# Designing a minibinder against a DUF2470 domain-containing protein

The binder covers a mostly helical surface on its target, a bacterial DUF2470 domain-containing protein. Nonpolar side chains and two histidines share this surface with aspartates and arginines, and a loop near the end of the chain adjoins it. Every structure and outcome described here comes from computation, and none has been measured at the bench.

Target sequence: MSDPFTPDAVAAIKRHMNDDHADDSLIIVRALGGRPAATSAVTSDVDAEAIEFTVDGGERVRVPWGERLTERAQVRGAVVRLYREACDRLGLTARGEH

Starting binder: SILEKEKKVFMEKVYEERKKYRAAGGREKALKNFKKQAKKLIKEFKKFVKKYGGGSKEGKKIFEQFERQALAEVEVSEIWAPYDEKRHEKKLRR

Modelled complex:
């Protein structure tokens, strides 16, 4: 099996997203996950095709990367791409760029 | 089991070291320290498993699970490090 997202990798990615990028997750689910009224988003799964969030402690929302990831190192770029697209849709200025 | 309970204790220590790295804004020096402390905890847990696991198959599996999990936390931190440092600096300026 050539899945780069082993359980340990997924656990570490989830921790990083939830500890450091929870604001980004919320923006992503609002703009790309169809939950504009969401008040929280917890990253609950990651795989080669998508990232999944639990929204407001209830519904699980799957947001596709738009490509299949073949290496776990690609996950940062994929998250940043979703975040920037979400910011564009909401008229927000993305953090970490001009 | 005692080994699984202690694995949880050691993982919490890894998470505490990660929190210190995060509080320092993802700086390269803080990341190097996180990696160093994670490796130290791996060595310490290995000693614990040798003492209380007696070379058992269960003990070896539990150690390997801890090692993989701890190193995964470091790897993911390294993947995001340049991005995290840049965002922290902007957060401080606001």
């Amino acid at each position: 099996m050539s899945d780069p997202f082993t359980p340990d990798a997924v656990a570490a990615i989830k921790r990083h997203m939830n500890d450091d990028h929870a604001d980004d997750s919320l923006i992503i689910v609002r703009a790309l996950g169809g939950r504009p009224a969401a008040t929280s988003a917890v990253t609950s799964d990651v795989d080669a095709e998508a990232i999944e969030f639990t929204v407001d402690g209830g519904e699980r929302v799957r947001v596709p990367w738009g490509e299949r990831l073949t290496e776990r190192a690609q996950v940062r770029g994929a998250v940043v791409r979703l975040y920037r697209e979400a910011c564009d849709r909401l008229g927000l200025t993305a953090r970490g760029e001009h | 089991s005692i080994l699984e309970k202690e694995k949880k204790v050691f993982m919490e220590k890894v998470y505490e070291e990660r929190k210190k790295y995060r509080a320092a804004g993802g700086r390269e020096k803080a990341l190097k320290n996180f990696k160093k402390q994670a490796k130290k905890l791996i060595k310490e847990f290995k000693k614990f498993v040798k003492k209380y696991g007696g070379g058992s198959k269960e003990g070896k599996k539990i150690f390997e699970q801890f090692e993989r999990q701890a190193l995964a936390e470091v790897e993911v931190s390294e993947i995001w490090a340049p991005y995290d440092e840049k965002r922290h600096e902007k957060k401080l300026r606001r």

The binder faces the target with helices 1 and 3. Each candidate is built from the current lead and compared with it, beginning with the starting binder.

## A72Y, E73F and D84Y

On binder helix 3, Ala72 rests against target Asp8, Glu73 rests against target Ala12, and Asp84 hydrogen-bonds to target His16 and His21. If we introduce A72Y, E73F and D84Y, what we see is much looser predicted binding.

The binder can no longer be placed reliably, so its new contacts are unknown. Crowding by three aromatic rings and loss of the histidine bonds are both plausible causes.

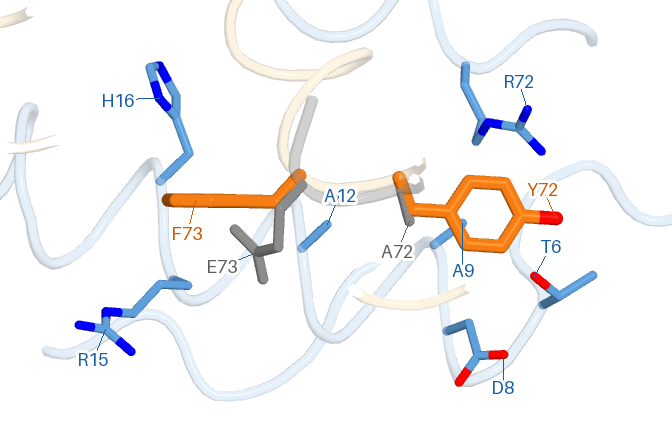
A72Y and E73F, with old side chains in gray and new ones in orange, near target Asp8, Ala12 and His16 in blue. These views use one predicted model apiece and draw its polar contacts as dashes; only those that persist from model to model count as bonds in the text.

## R18E and R22F

On binder helix 1, Arg18 touches target Arg15, hydrogen-bonds to target His16 and forms salt bridges with target Asp19 and Asp20. Binder Arg22 also pairs with that Asp20. Due to R18E and R22F, the modelled interaction is severely undermined.

The new Glu18 pairs with target Arg15, while Phe22 lies against target His16, Asp19 and Asp20. Removing two positive charges beside the aspartates probably costs more than these contacts return.

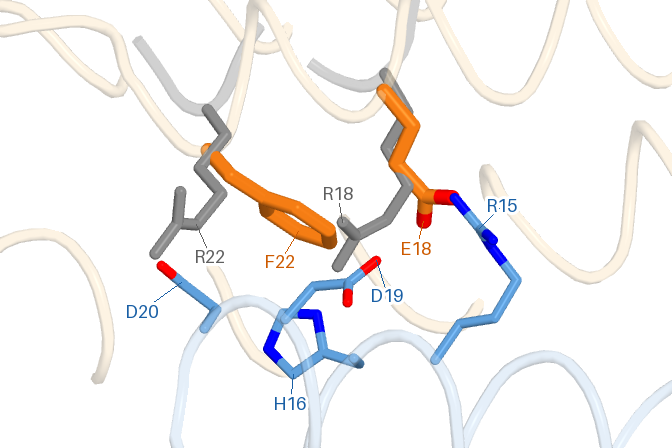
R18E and R22F beside target Arg15, His16, Asp19 and Asp20.

## Y15R, R22L and R94K

Binder Tyr15 leans on target Arg15, Arg22 pairs with target Asp20, and the binder's terminal Arg94 lies near target Arg95. What Y15R, R22L and R94K do, basically, is reduce predicted binding.

The new arginine faces target Arg15, Leu22 only grazes the surface, and Lys94 has no lasting partner. Charge repulsion and the lost salt bridge may both contribute.

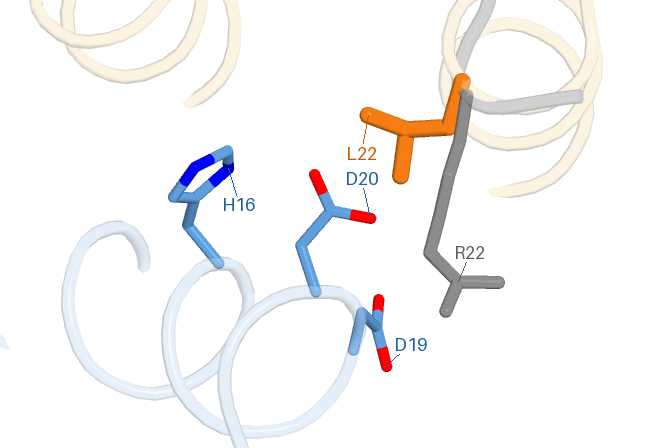
R22L near target His16, Asp19 and Asp20.

## E73W and K90Q

On binder helix 3, Glu73 contacts target Ala12, while Lys90 just brushes Gly96 and Glu97 in the target loop. E73W with K90Q is a predicted loss for binding.

Trp73 lies against target Arg15 and His16, and Gln90 hydrogen-bonds to the backbone of target Gly96. Binder Arg18 loses its salt bridge to target Asp19, so the bulky indole may be disturbing its polar neighbours.

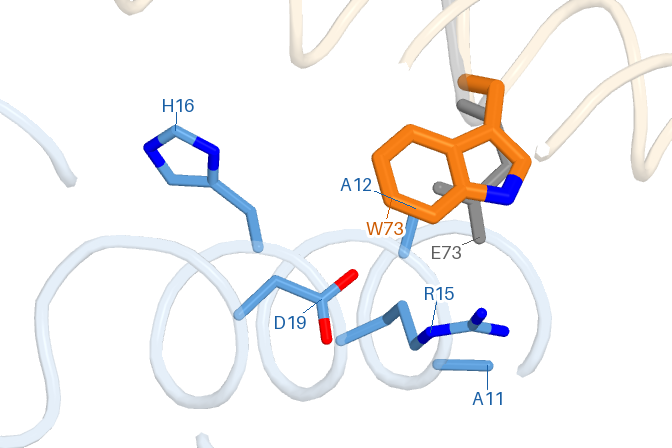
E73W near target Ala12, Arg15, His16 and Asp19.

## V76L and W80V

In the middle of binder helix 3, Val76 nestles against target Ala12, Ile13 and His16, and Trp80 spans target His16, His21, Val75, Arg76 and Val79. If we introduce V76L and W80V, we see far looser computed binding.

No dependable bound arrangement emerges. Valine probably cannot fill the space left by tryptophan, and leucine may be too long for its site.

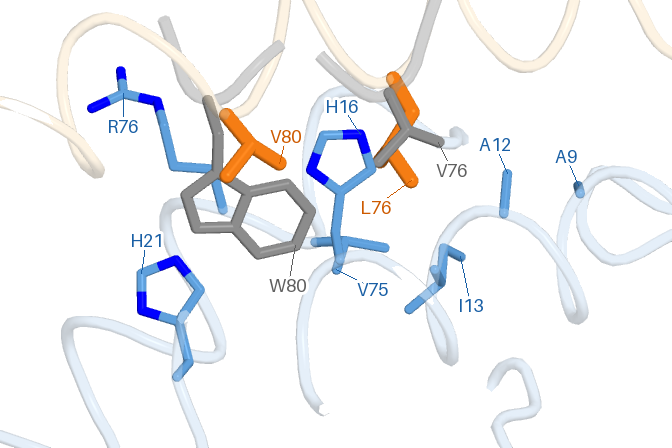
V76L and W80V among target Ala12, Ile13, His16, His21 and Arg76.

## R68H and K90E

Binder Arg68, on helix 3, forms a salt bridge with target Asp8, while Lys90 skims the target loop. Due to R68H and K90E, the predicted interaction is greatly reinforced, and this candidate becomes the current lead.

His68 hardly reaches target Asp8, but Glu90 settles against target Gly96 and hydrogen-bonds to its backbone. Glutamate may suit a loop carrying target Arg95 better than lysine does, although this candidate cannot separate the two replacements. Helix 1 contacts also shift, with binder Arg18 releasing target His16 and Asp20.

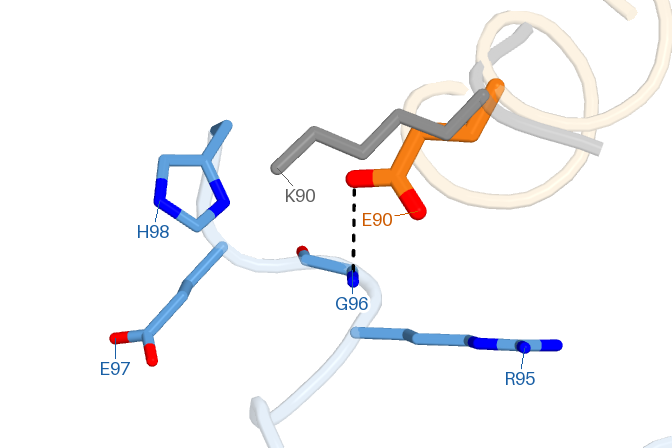
K90E beside target Arg95, Gly96, Glu97 and His98.

## R18S, W80H and Y83T

Binder Arg18 now pairs with target Asp19, Trp80 covers the patch around the target histidines, and Tyr83 touches target His21, Arg76, Val80 and the loop. What R18S, W80H and Y83T do is sharply reduce predicted binding.

The binder's position becomes uncertain. Shrinking three large side chains at once probably removes too much of the contact surface.

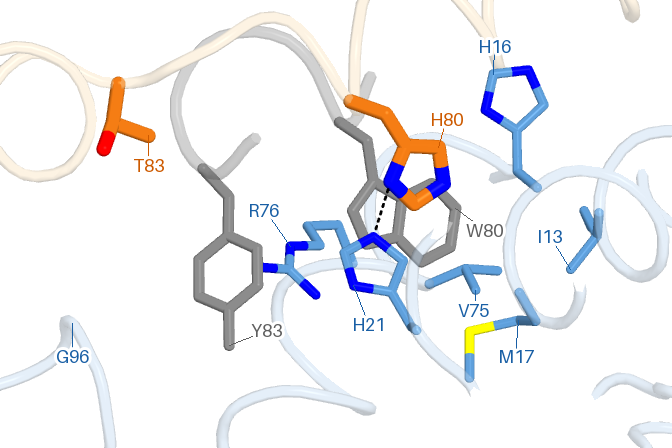
W80H and Y83T near target His16, Met17, His21, Arg76 and Gly96.

## E90V and R94A

Binder Glu90 holds the backbone of target Gly96, whereas Arg94 has no persistent contact in the current lead. E90V with R94A is a loss for modelled binding.

Neither new residue engages the target, and binder Tyr83 also loses contact with target Gly96. The likely cause is that valine's side chain cannot form a hydrogen bond to the loop.

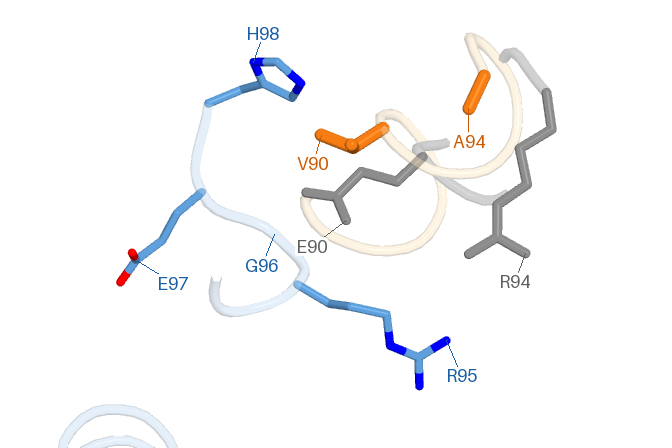
E90V and R94A near target Arg95, Gly96 and Glu97.

## E73R and Y83F

Binder Glu73 touches target Ala12 and now pairs with target Arg15, while Tyr83 hydrogen-bonds to the backbone of target Arg95. If we introduce E73R and Y83F, the prediction is much looser binding.

Arg73 hydrogen-bonds to target His16, and Phe83 keeps much of the ring packing but has no hydroxyl to offer the loop. The charge reversal, the missing hydrogen bond or both could be responsible.

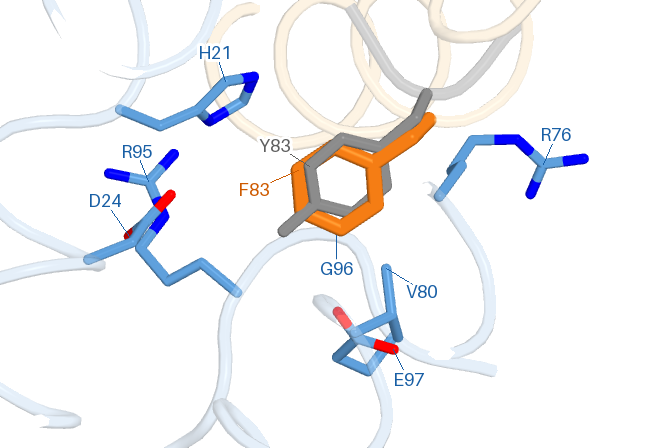
Y83F among target His21, Val80, Arg95 and Gly96.

## Y15L, K19E and R94Q

On binder helix 1, Tyr15 touches and hydrogen-bonds to target Arg15. Binder Lys19 and Arg94 have no regular partners. The combination of Y15L, K19E and R94Q is a predicted gain for binding, and all three are carried forward.

Leu15 still rests on target Arg15, Gln94 stays free, and Glu19 sits near the like-charged target Asp19. These contacts do not explain the gain.

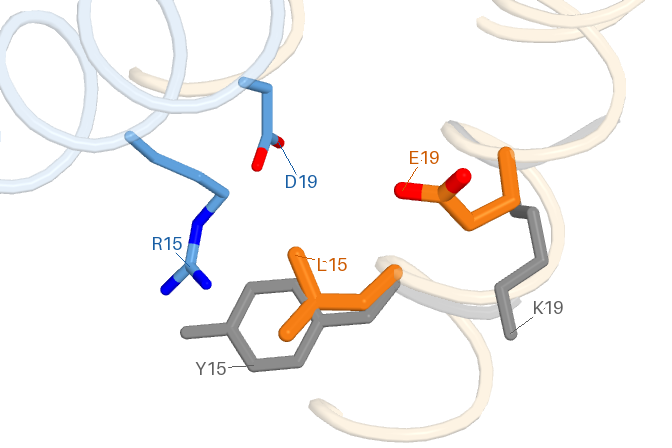
Y15L and K19E beside target Arg15 and Asp19.

## A72E and E90M

Binder Ala72 sits against target Asp8, and Glu90 bonds to the backbone of target Gly96. Due to A72E and E90M, the computed interaction is strongly undermined.

Glu72 gains a salt bridge to target Arg72 but presses against target Asp8 and Ala9. Met90 scarcely meets the loop, and binder Tyr83 loses its hydrogen bond there. Crowding beside an acid and a weaker hold on the loop are both possible reasons.

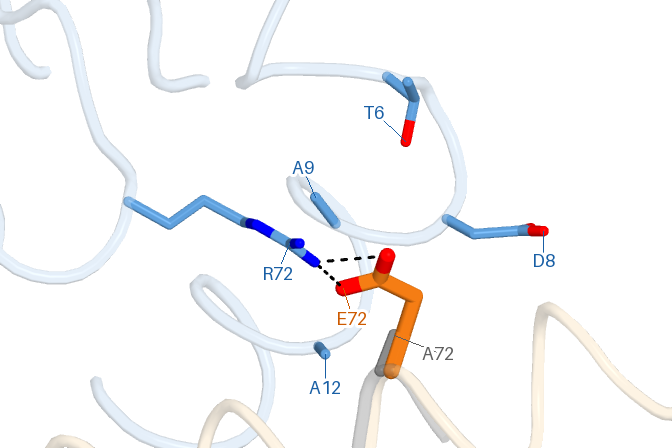
A72E near target Asp8, Ala9 and Arg72.

## L15F and R18D

Binder Leu15 and Arg18 both lie against target Arg15, and Arg18 also pairs with target Asp19. What L15F and R18D do, basically, is cut predicted binding by a wide margin.

Phe15 keeps the packing, Asp18 pairs with target Arg15, and binder Arg22 takes over the bridge to target Asp19. As with R18E, an acid at position 18 seems poorly suited to the nearby target aspartates.

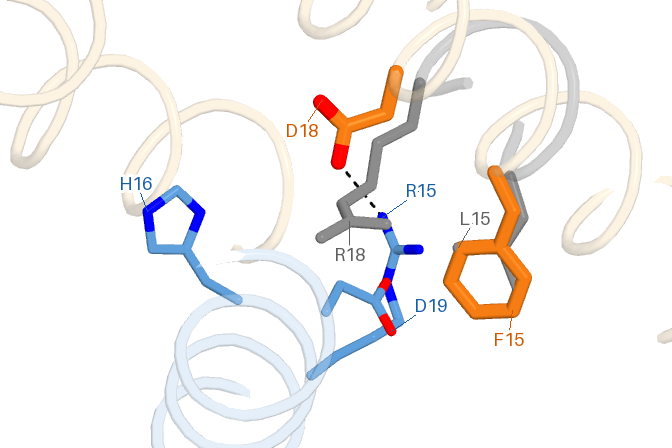
L15F and R18D beside target Arg15, His16 and Asp19.

## F10M and H68R

Phe10, on binder helix 1, makes no sustained target contact, and His68 only brushes target Asp8. If we introduce F10M and H68R, we see steady predicted binding, so the current lead stays.

Met10 remains uninvolved, and Arg68 restores the salt bridge to target Asp8. That bridge appears to matter little, which suggests that K90E supplied most of the earlier gain it shared with R68H.

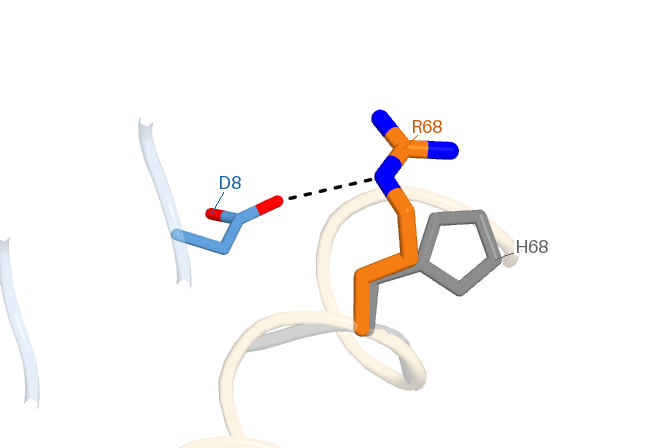
H68R beside target Asp8.

## E19K, E73F and K86H

Binder Glu19 lies near target Asp19, Glu73 pairs with target Arg15, and Lys86 on helix 3 touches target His98. Due to E19K, E73F and K86H, the modelled interaction is heavily undermined.

Lys19 finds no partner, His86 meets target Gly96, and Phe73 touches target Ala12 and Arg15 without the salt bridge. Every candidate lacking binder Glu73 has fared worse, which hints that its charge matters, though other replacements always accompany the change.

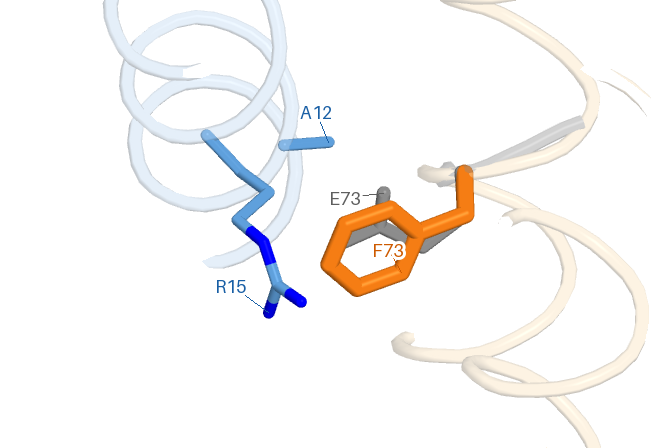
E73F against target Ala12 and Arg15.

## G26H

Gly26 lies in the binder loop after helix 1 and has no stable target contact. What G26H does is boost predicted binding, and the replacement joins the current lead.

His26 makes only a glancing contact with target Asp20. The gain belongs to this single replacement, but so faint a contact does not establish the reason.

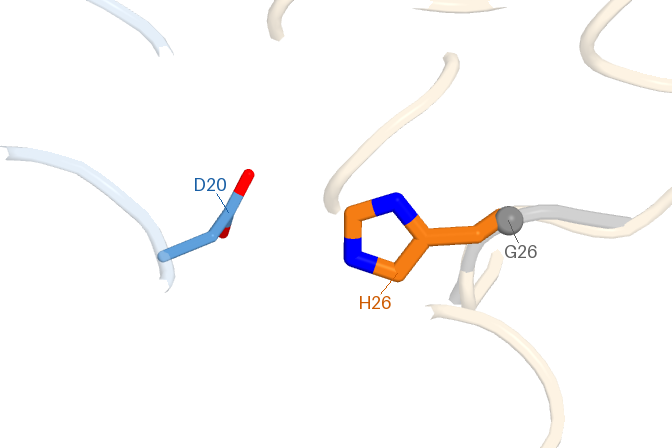
G26H near target Asp20.

## R87L

On binder helix 3, Arg87 forms a salt bridge with target Asp24 and rests on target Arg95 and Gly96. R87L is predicted to be binding-neutral and is not carried forward.

Leu87 keeps contact with target Arg95, and binder Lys86 gains a hydrogen bond to the backbone of target Gly96. This may offset the lost salt bridge.

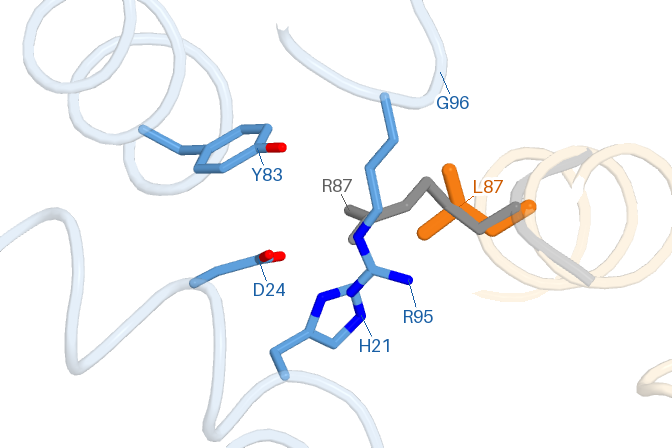
R87L near target Asp24, Arg95 and Gly96.

## The final design and what the target favors

The best design carries Y15L, K19E, G26H, R68H, K90E and R94Q. Its predicted binding is far better than that of the starting binder, and its interface is modelled with confidence.

Final binder: SILEKEKKVFMEKVLEEREKYRAAGHREKALKNFKKQAKKLIKEFKKFVKKYGGGSKEGKKIFEQFEHQALAEVEVSEIWAPYDEKRHEEKLRQ

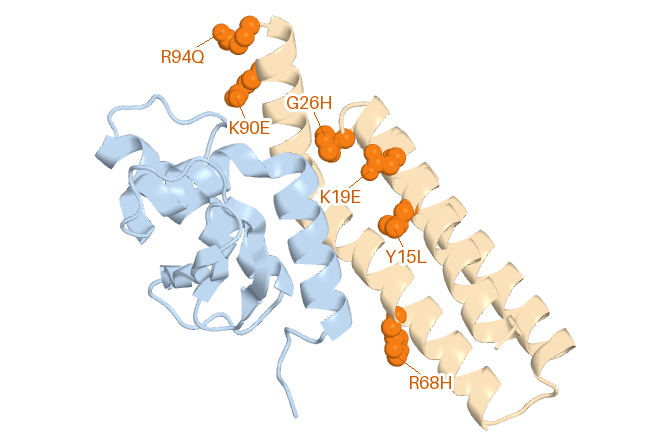
The final complex, with the target in pale blue, the binder in pale orange and side chains that differ from the start as orange spheres.

The predictions favor a core on binder helix 3, with compact Val76 against target Ala12 and Ile13, and the large rings of Trp80 and Tyr83 around target His21. Beside this core they favor a small Ala72, an acidic Glu73 facing target Arg15, and Asp84 bonded to target His16 and His21. The target loop appears to reward hydrogen bonds to its backbone, supplied by binder Tyr83 and Glu90.

On binder helix 1, the predictions favor positive Arg18 and Arg22 opposite target Asp19 and Asp20, and in the following loop they prefer histidine to glycine at position 26. Binder positions 68 and 87 seem more tolerant.

Most replacements come in groups, so advice on single positions is largely inference. Within that limit, the predictions argue against shrinking the binder's core aromatics, placing bulky residues at 72 or 73, putting an acid at 18, or using a nonpolar side chain at 90.